# Mutational analysis of a minibinder against a long-chain acyl-CoA synthetase

A loop phenylalanine, flanked by lysine and arginine side chains, marked the binding site on a eumetazoan long-chain acyl-CoA synthetase. The site extended across a valine-rich strand to a group of glutamates. All structures described here were modeled, and every effect on binding should be read as a prediction rather than a measurement.

Target sequence: MVHQVYVHGDSKKSCLIAVVVPELHPVEQWADKNGVQGDMESFCTNEKVKKTILDQMIAEGKKEQLKSFEQVKAITLIPEIFTVENGLLTPTLKFKRPALKIRFKQTFEDLYSTVPE

Starting 67-residue binder: GLSRQQRIELRRLKEAVKLQFYIISGGKISPEKVKKFDELYEAYESSPSGDLDLDEVYDELEDIFLN

Predicted complex (target, then binder):
């Protein structure tokens, strides 16, 4: 259910957080099964969609035997993909970390405010 | 060498990048790339100079999984 993900870790915090672009088709399949209607924008604000994705991301980390402090504790879903055109990827499709830090500065602060210290 | 705070920052960055690629790959990353990743991390951690540019480190660590 994850199309793109940027995992962020603050050295002053005990956990990781992430910005996630959901994969539309799998989310639509989940939504049909759960009686949820909407589009990508509405799915990104749906708390059940967010919890399902977070649970899948945690399960993936556990499959690789990552410790609990190496897991993502909170996520934000966004409908806009990371691209070269919007300045978040290089032409070689690598994340531009300085640009991501600026774009998501408030998002990271908000996410960390939701997690126990 | 690196300060205690720099070591914490570097470790957090390494954890974030590794998890990010495990999530996107569904856990299917070659052991060779994992070994290169860990070796590059260790080289940064043991650097004698104490200079650390986390954005540059991120870029180099990301390259291992993309190439």
């Amino acid at each position: 259910m994850v199309h793109q993900v940027y995992v962020h870790g603050d050295s002053k915090k005990s956990c990781l957080i992430a910005v996630v672009v959901p994969e539309l088709h799998p989310v639509e399949q989940w939504a049909d099964k759960n009686g949820v209607q909407g589009d990508m924008e509405s799915f990104c604000t749906n708390e059940k969609v967010k919890k399902t994705i977070l649970d899948q991301m945690i399960a993936e980390g556990k499959k690789e035997q990552l410790k609990s402090f190496e897991q993502v504790k909170a996520i934000t879903l966004i409908p806009e993909i990371f691209t070269v055109e919007n300045g978040l990827l290089t032409p070689t499709l690598k994340f531009k970390r300085p640009a991501l830090k600026i774009r998501f500065k408030q998002t990271f602060e908000d996410l960390y405010s939701t997690v126990p210290e | 060498g690196l300060s205690r705070q720099q070591r914490i920052e570097l470790r957090r960055l390494k954890e974030a990048v590794k998890l990010q690629f495990y999530i996107i790959s569904g856990g299917k990353i070659s052991p060779e790339k994992v070994k290169k990743f860990d070796e590059l991390y260790e080289a940064y951690e043991s650097s004698p100079s104490g200079d650390l540019d986390l954005d540059e480190v991120y870029d180099e660590l990301e390259d291992i999984f993309l190439n």

In the starting model, binder helix 1 crossed the strand, where its Gln20 touched target Phe95 and hydrogen-bonded to the backbone of target Val7. Helix 3 placed Tyr58 against Phe95 and acidic side chains against target Lys94, Arg97 and Lys101. All mutations were made in the binder, and each mutant was compared with the current lead, initially this design.

## I8Y, L13W and G26H

For I8Y, L13W and G26H, predicted binding was much lower. In helix 1, Ile8 had rested on target Ser11 and Leu13 on target Arg97, whereas Tyr8 only grazed the serine and Trp13 found no stable partner. Loop residue 26 remained marginal near target Glu60. Binder Gln20 and Tyr58 also lost target Tyr6, suggesting that the added bulk disturbed the fit. The mutant was discarded.

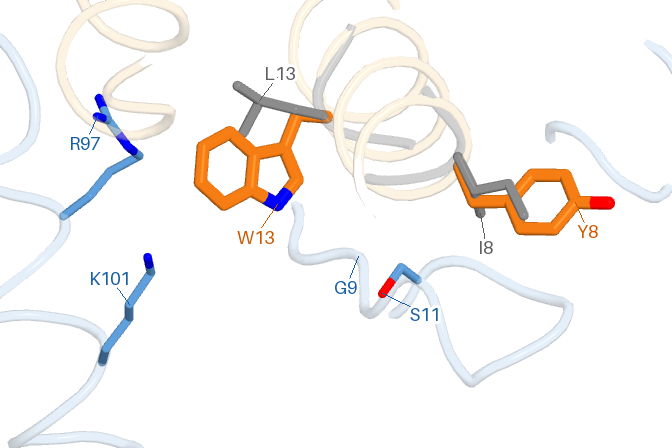
L13W and I8Y near target Ser11 and Arg97, with old side chains in gray, new ones in orange and target residues in blue. Only one of the repeated predictions is pictured each time, with dashes for its possible hydrogen bonds; some don't hold up in repeat predictions, and the text doesn't count them.

## R12M, A16Y and Y58W

As a result of R12M, A16Y and Y58W, computed affinity decreased sharply, and the binder could not be placed with confidence. Arg12 had hydrogen-bonded to the backbone of target Lys13, Ala16 had lain against target Val7, and Tyr58 had contacted target Tyr6, Phe95 and Arg97. Larger rings at 16 and 58 may not have fitted, although the cause could not be resolved. None was kept.

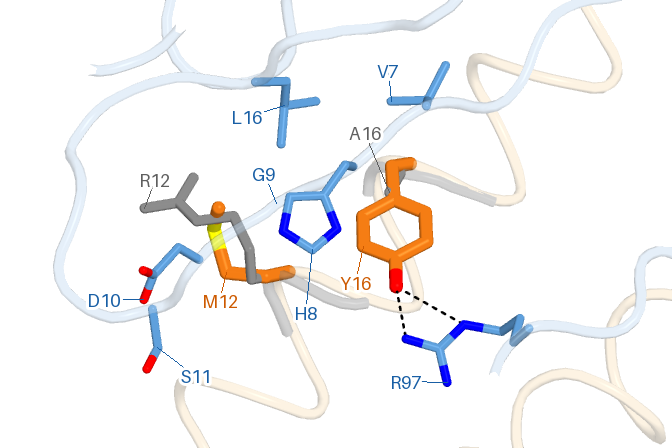
R12M and A16Y with target Val7, Gly9, Ser11 and Arg97.

## L13R, Y22V and E62H

L13R, Y22V and E62H seemed to hurt modeled binding. Arg13 retained the leucine's contact with target Arg97 but brought positive charge close to it and Lys101. Val22 touched target Glu60 as well as Glu64, the tyrosine's partner. In helix 3, His62 lost the glutamate's contact with target Lys94 and its hydrogen bond to the Phe95 backbone. Repulsion and the missing bond were both plausible costs, and the lead was unchanged.

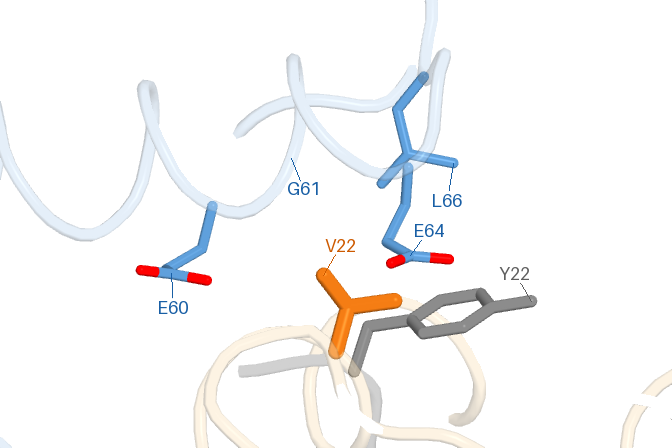
Y22V with target Glu60, Glu64 and Leu66.

## I24D and G27R

For I24D and G27R, binding was expected to fall. Ile24 had skimmed the start of the target strand, and Asp24 settled on target Val5, a poor chemical match for a carboxylate. The backbone of loop residue Gly27 had hydrogen-bonded to target Glu60, but Arg27 made no lasting contact despite its complementary charge. Both mutations were dropped.

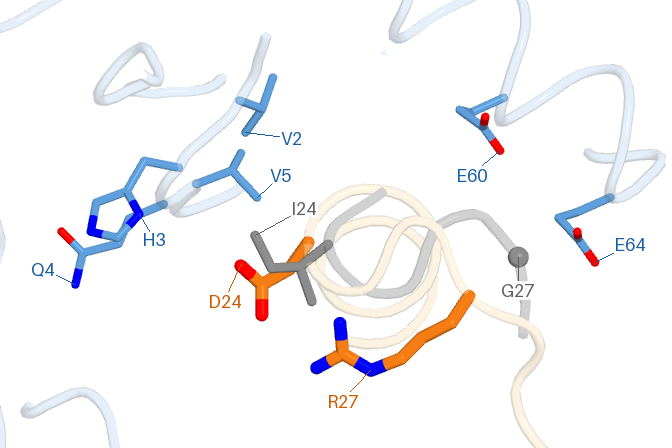
I24D and G27R with target Val5, Glu60 and Glu64.

## E15K and Y58E

The E15K, Y58E mutant was predicted to be strongly detrimental to binding. Lys15 stayed against target Glu70 and removed the like-charge pairing of Glu15. Glu58 formed a salt bridge with target Arg97 but gave up the tyrosine's packing on Tyr6 and Phe95, while binder Asp55 lost its own bridge to Arg97. The new ion pair was probably a poor substitute for aromatic packing, and the mutant was set aside.

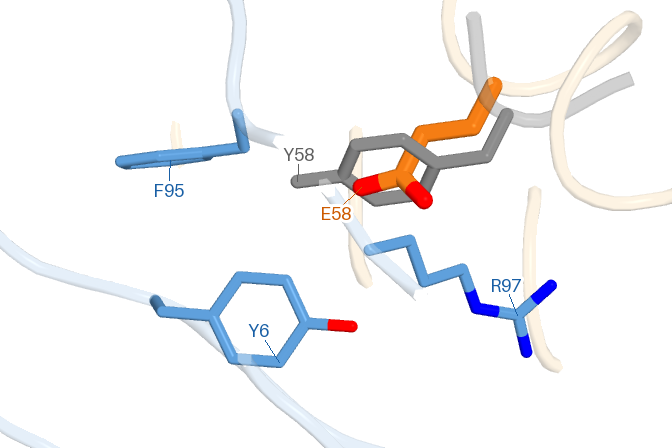
Y58E with target Tyr6, Phe95 and Arg97.

## E15I and L54Q

E15I and L54Q yielded a binder with about the same predicted affinity as the current lead. Ile15 relieved the repulsion with target Glu70 and reached target Leu16, and binder Arg11 paired with Glu70. Gln54, like the leucine, scarcely met target Arg97. Losses elsewhere, including binder Gln20 against target Phe95, may have offset the gains. Neither was adopted.

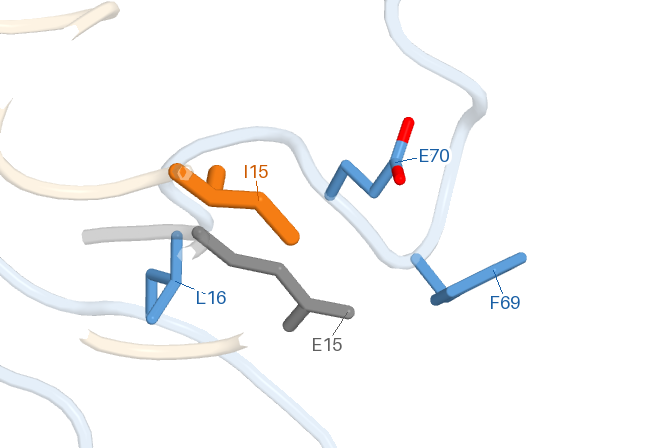
E15I with target Leu16, Phe69 and Glu70.

## Q5R, E15V and Q20Y

With Q5R, E15V and Q20Y, modeled binding was lower. Arg5 exchanged a hydrogen bond to target Ser11 for an unfavorable approach to target Lys12. Val15 packed on target Leu16, Leu66 and Glu70 without the former charge conflict. Tyr20 kept target Val5 and Phe95 but lost Tyr6, Val7 and the backbone hydrogen bond, which the glutamine amide appeared better shaped to make. The starting design remained the lead.

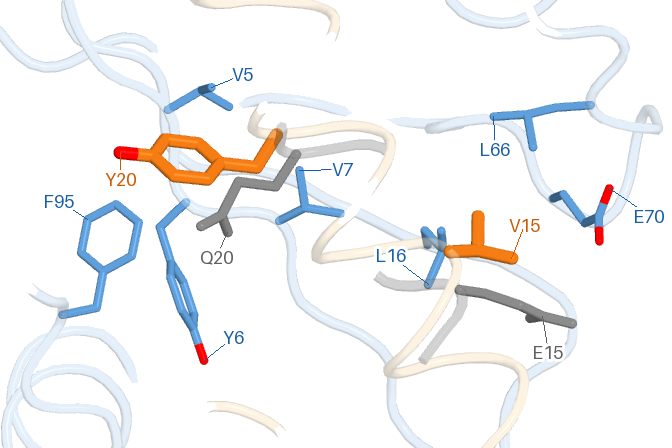
Q20Y and E15V with target Val5, Val7, Glu70 and Phe95.

## Y22R and I24V

After Y22R and I24V, computed affinity held roughly steady. Arg22 preserved the tyrosine's packing on target Glu64 and added a salt bridge, while Val24, like isoleucine, only brushed the strand. Binder Leu19 lost target Leu66 and binder Gln20 lost target Phe95, possibly cancelling the electrostatic gain. The pair was not retained.

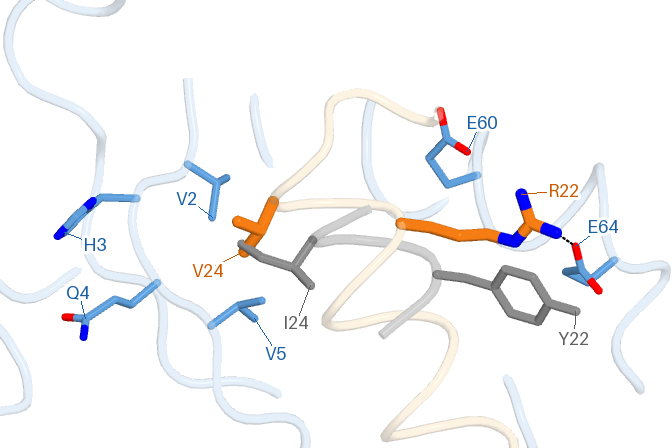
Y22R and I24V with target Val5, Glu60 and Glu64.

## Y22R and E62Q

Y22R and E62Q appeared to help binding in the model. Arg22 again formed a salt bridge with target Glu64. Gln62 kept the glutamate's contact with target Lys94 and its hydrogen bond to the Phe95 backbone, and additionally packed on Phe95. A neutral amide may sit more comfortably beside this hydrophobic residue. The neutral result for Y22R with I24V hinted at a role for Gln62, without isolating it. This mutant became the current lead.

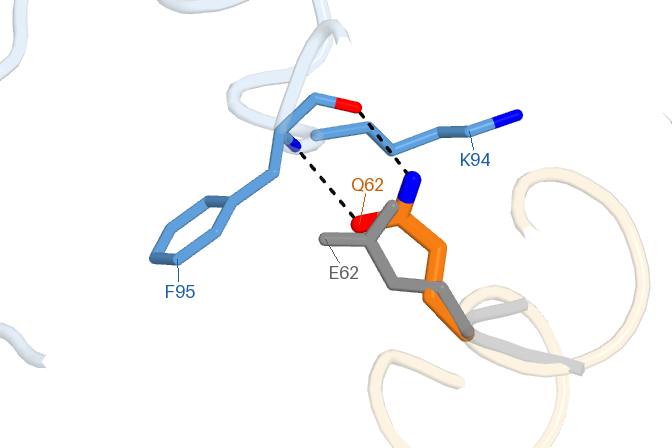
E62Q with target Lys94 and Phe95.

## E15A and I24M

For E15A and I24M, binding was expected to rise. Ala15 removed the negative charge beside target Glu70 and nestled against it and Leu66, and binder Arg11 gained a salt bridge to Glu70. Where Ile24 had packed only on target Val5, the longer, flexible Met24 also reached Gln4 and Phe95. Charge relief and broader nonpolar packing could both have contributed, and both mutations were carried forward.

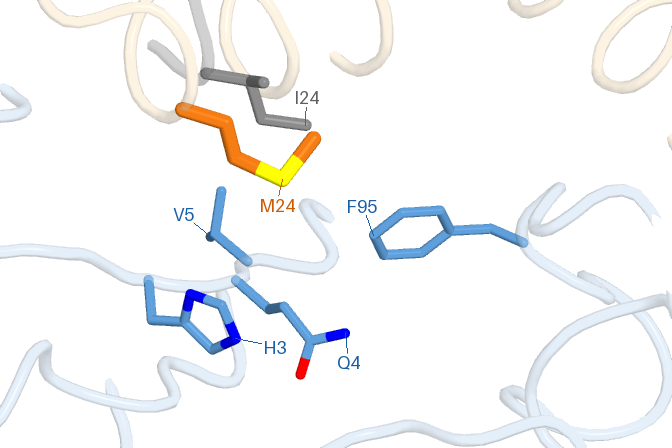
I24M with target Gln4, Val5 and Phe95.

## Q20F and I23F

Q20F with I23F was predicted to be highly detrimental to affinity. Phe20 retained only target Phe95, losing the glutamine's packing and backbone hydrogen bonds at Val5 and Val7. Phe23 kept target Val2, Met57 and Glu60 but traded Val5 for Gln56. As with Tyr20, a ring seemed unable to replace the amide against the strand. The mutant was rejected.

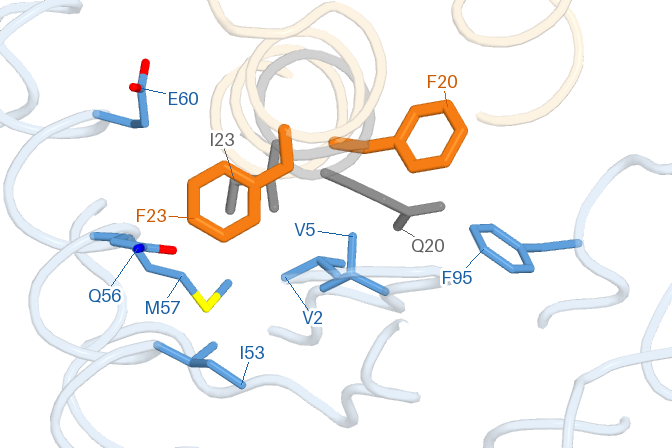
I23F and Q20F with target Val5, Gln56, Met57 and Phe95.

## M24Q and D63Y

M24Q and D63Y produced a looser predicted binder. Gln24 hydrogen-bonded to the backbone of target Val5, but binder Gln20 lost its bond there, and the methionine's contact with target Phe95 disappeared. In helix 3, Tyr63 lost the aspartate's salt bridge to target Lys94 and gained no steady partner. Either loss might have explained the decline, and Met24 and Asp63 were kept.

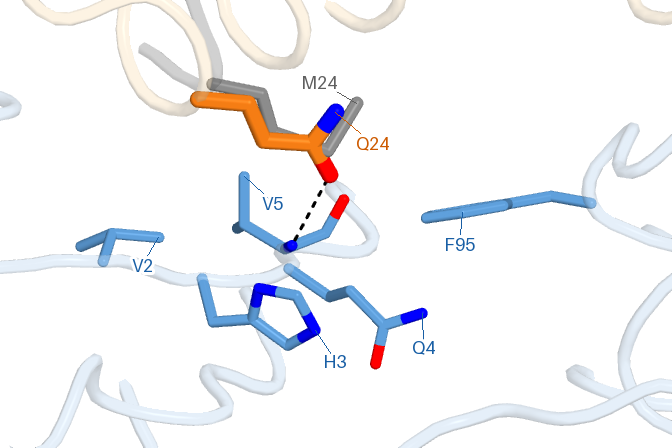
M24Q with target Gln4, Val5 and Phe95.

## I8L and K18M

For I8L and K18M, predicted binding was essentially steady. Leu8 packed on target Phe69, whereas Ile8 had only grazed target Ser11 in the current lead. Met18 lay against target Glu64, which the lysine had hardly reached. Binder Arg22 lost both a salt bridge to target Glu60 and an unfavorable approach to Lys63. These peripheral changes may have balanced out, and the lead stood.

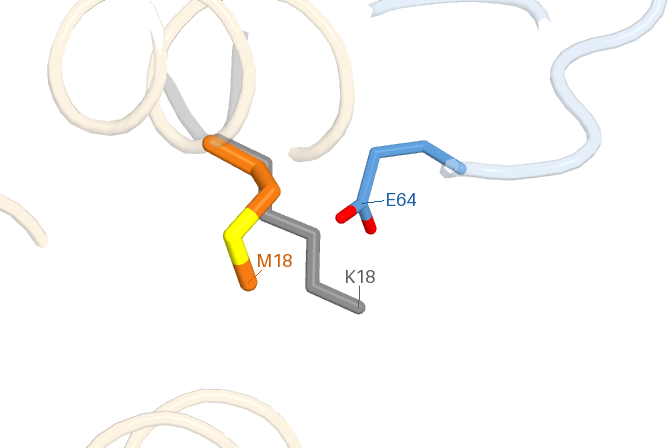
K18M with target Glu64.

## A15L and Q62F

As a result of A15L and Q62F, modeled affinity decreased. Leu15 kept target Leu66 but lost the alanine's contact with Glu70. Phe62 still packed on target Lys94 and Phe95 but could not form the backbone hydrogen bond. His62 had also lacked that bond in a mutant predicted to be weaker, supporting its importance, though neither mutation was tested alone. The pair was discarded.

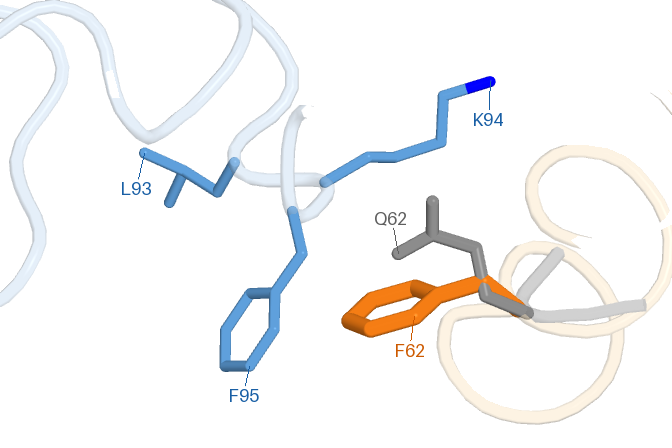
Q62F with target Leu93, Lys94 and Phe95.

## I8H, I23N and Y58I

I8H, I23N and Y58I seemed to hurt predicted binding severely, leaving no reliable model of the complex. Ile8 had been peripheral, but Ile23 had covered target Val2, Val5, Met57 and Glu60, and Tyr58 had contacted target Tyr6, Phe95 and Arg97. A polar residue at 23 and a smaller one at 58 plausibly undermined both patches. None was carried forward.

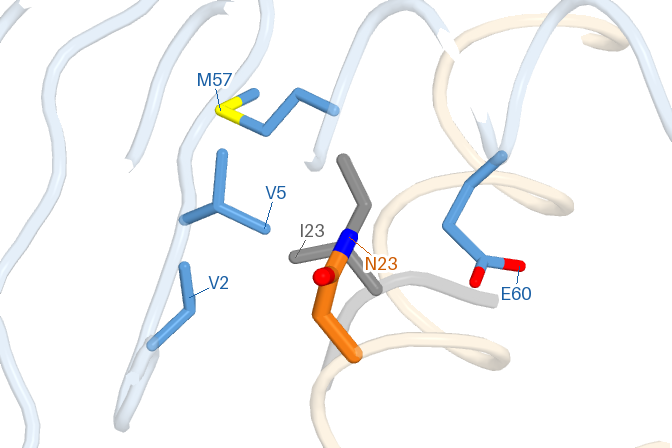
I23N with target Val2, Val5, Met57 and Glu60.

## R12Q, K18L and L54M

For R12Q, K18L and L54M, binding was predicted to rise. Arg12 had hydrogen-bonded to the backbone of target Asp10 and Lys13. The shorter Gln12 instead bonded to the backbone of target Ser11 and Phe69 and packed on Leu16 and Phe69, apparently linking two loops. Binder Ile8 also reached Phe69. Leu18 packed on target Glu64, which the lysine had only grazed, and Met54 remained marginal near target Arg97. Position 12 changed most, but its contribution was not isolated. All three were adopted.

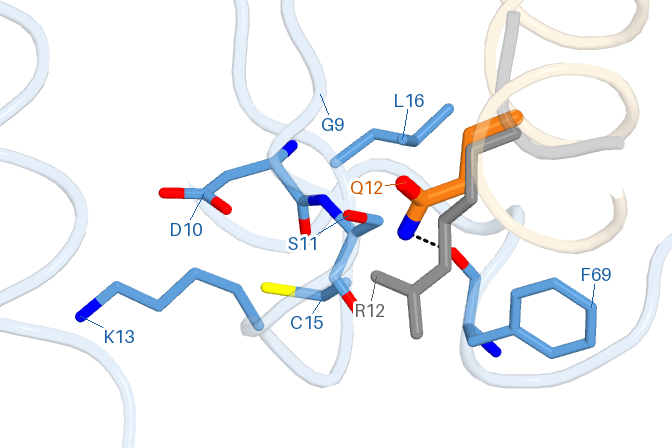
R12Q with target Ser11, Lys13, Leu16 and Phe69.

## Final design and requirements of the site

The best design combined R12Q, E15A, K18L, Y22R, I24M, L54M and E62Q. It was predicted to bind far better than the starting design, with a confidently modeled interface.

Final sequence: GLSRQQRIELRQLKAAVLLQFRIMSGGKISPEKVKKFDELYEAYESSPSGDLDMDEVYDELQDIFLN

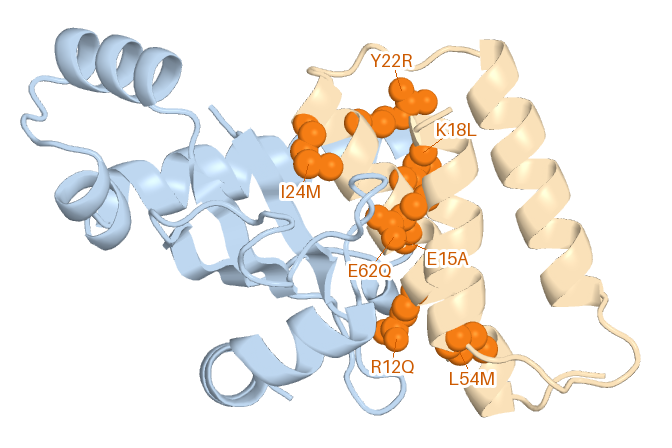
The final complex, with the target in pale blue, the binder in pale orange and mutated side chains as orange spheres.

Although mutations were always tested in groups, the predictions favored surrounding target Phe95 and the adjacent strand with binder Tyr58, nonpolar Ile23 and Met24, and a small residue at 16. They favored glutamines at 12, 20 and 62, where an amide could both pack and hydrogen-bond to the target backbone. Around this core, the preferred design placed Arg11 and Arg22 against target Glu70 and Glu64, Asp55 against Arg97 and Lys101, and Asp63 against Lys94, with alanine at 15 and leucine at 18.

The predictions disfavored mutants that replaced Tyr58 or Ile23, put rings at 16, 20 or 62, made position 24 polar, or added positive charge at 5 or 13 beside the target's basic residues.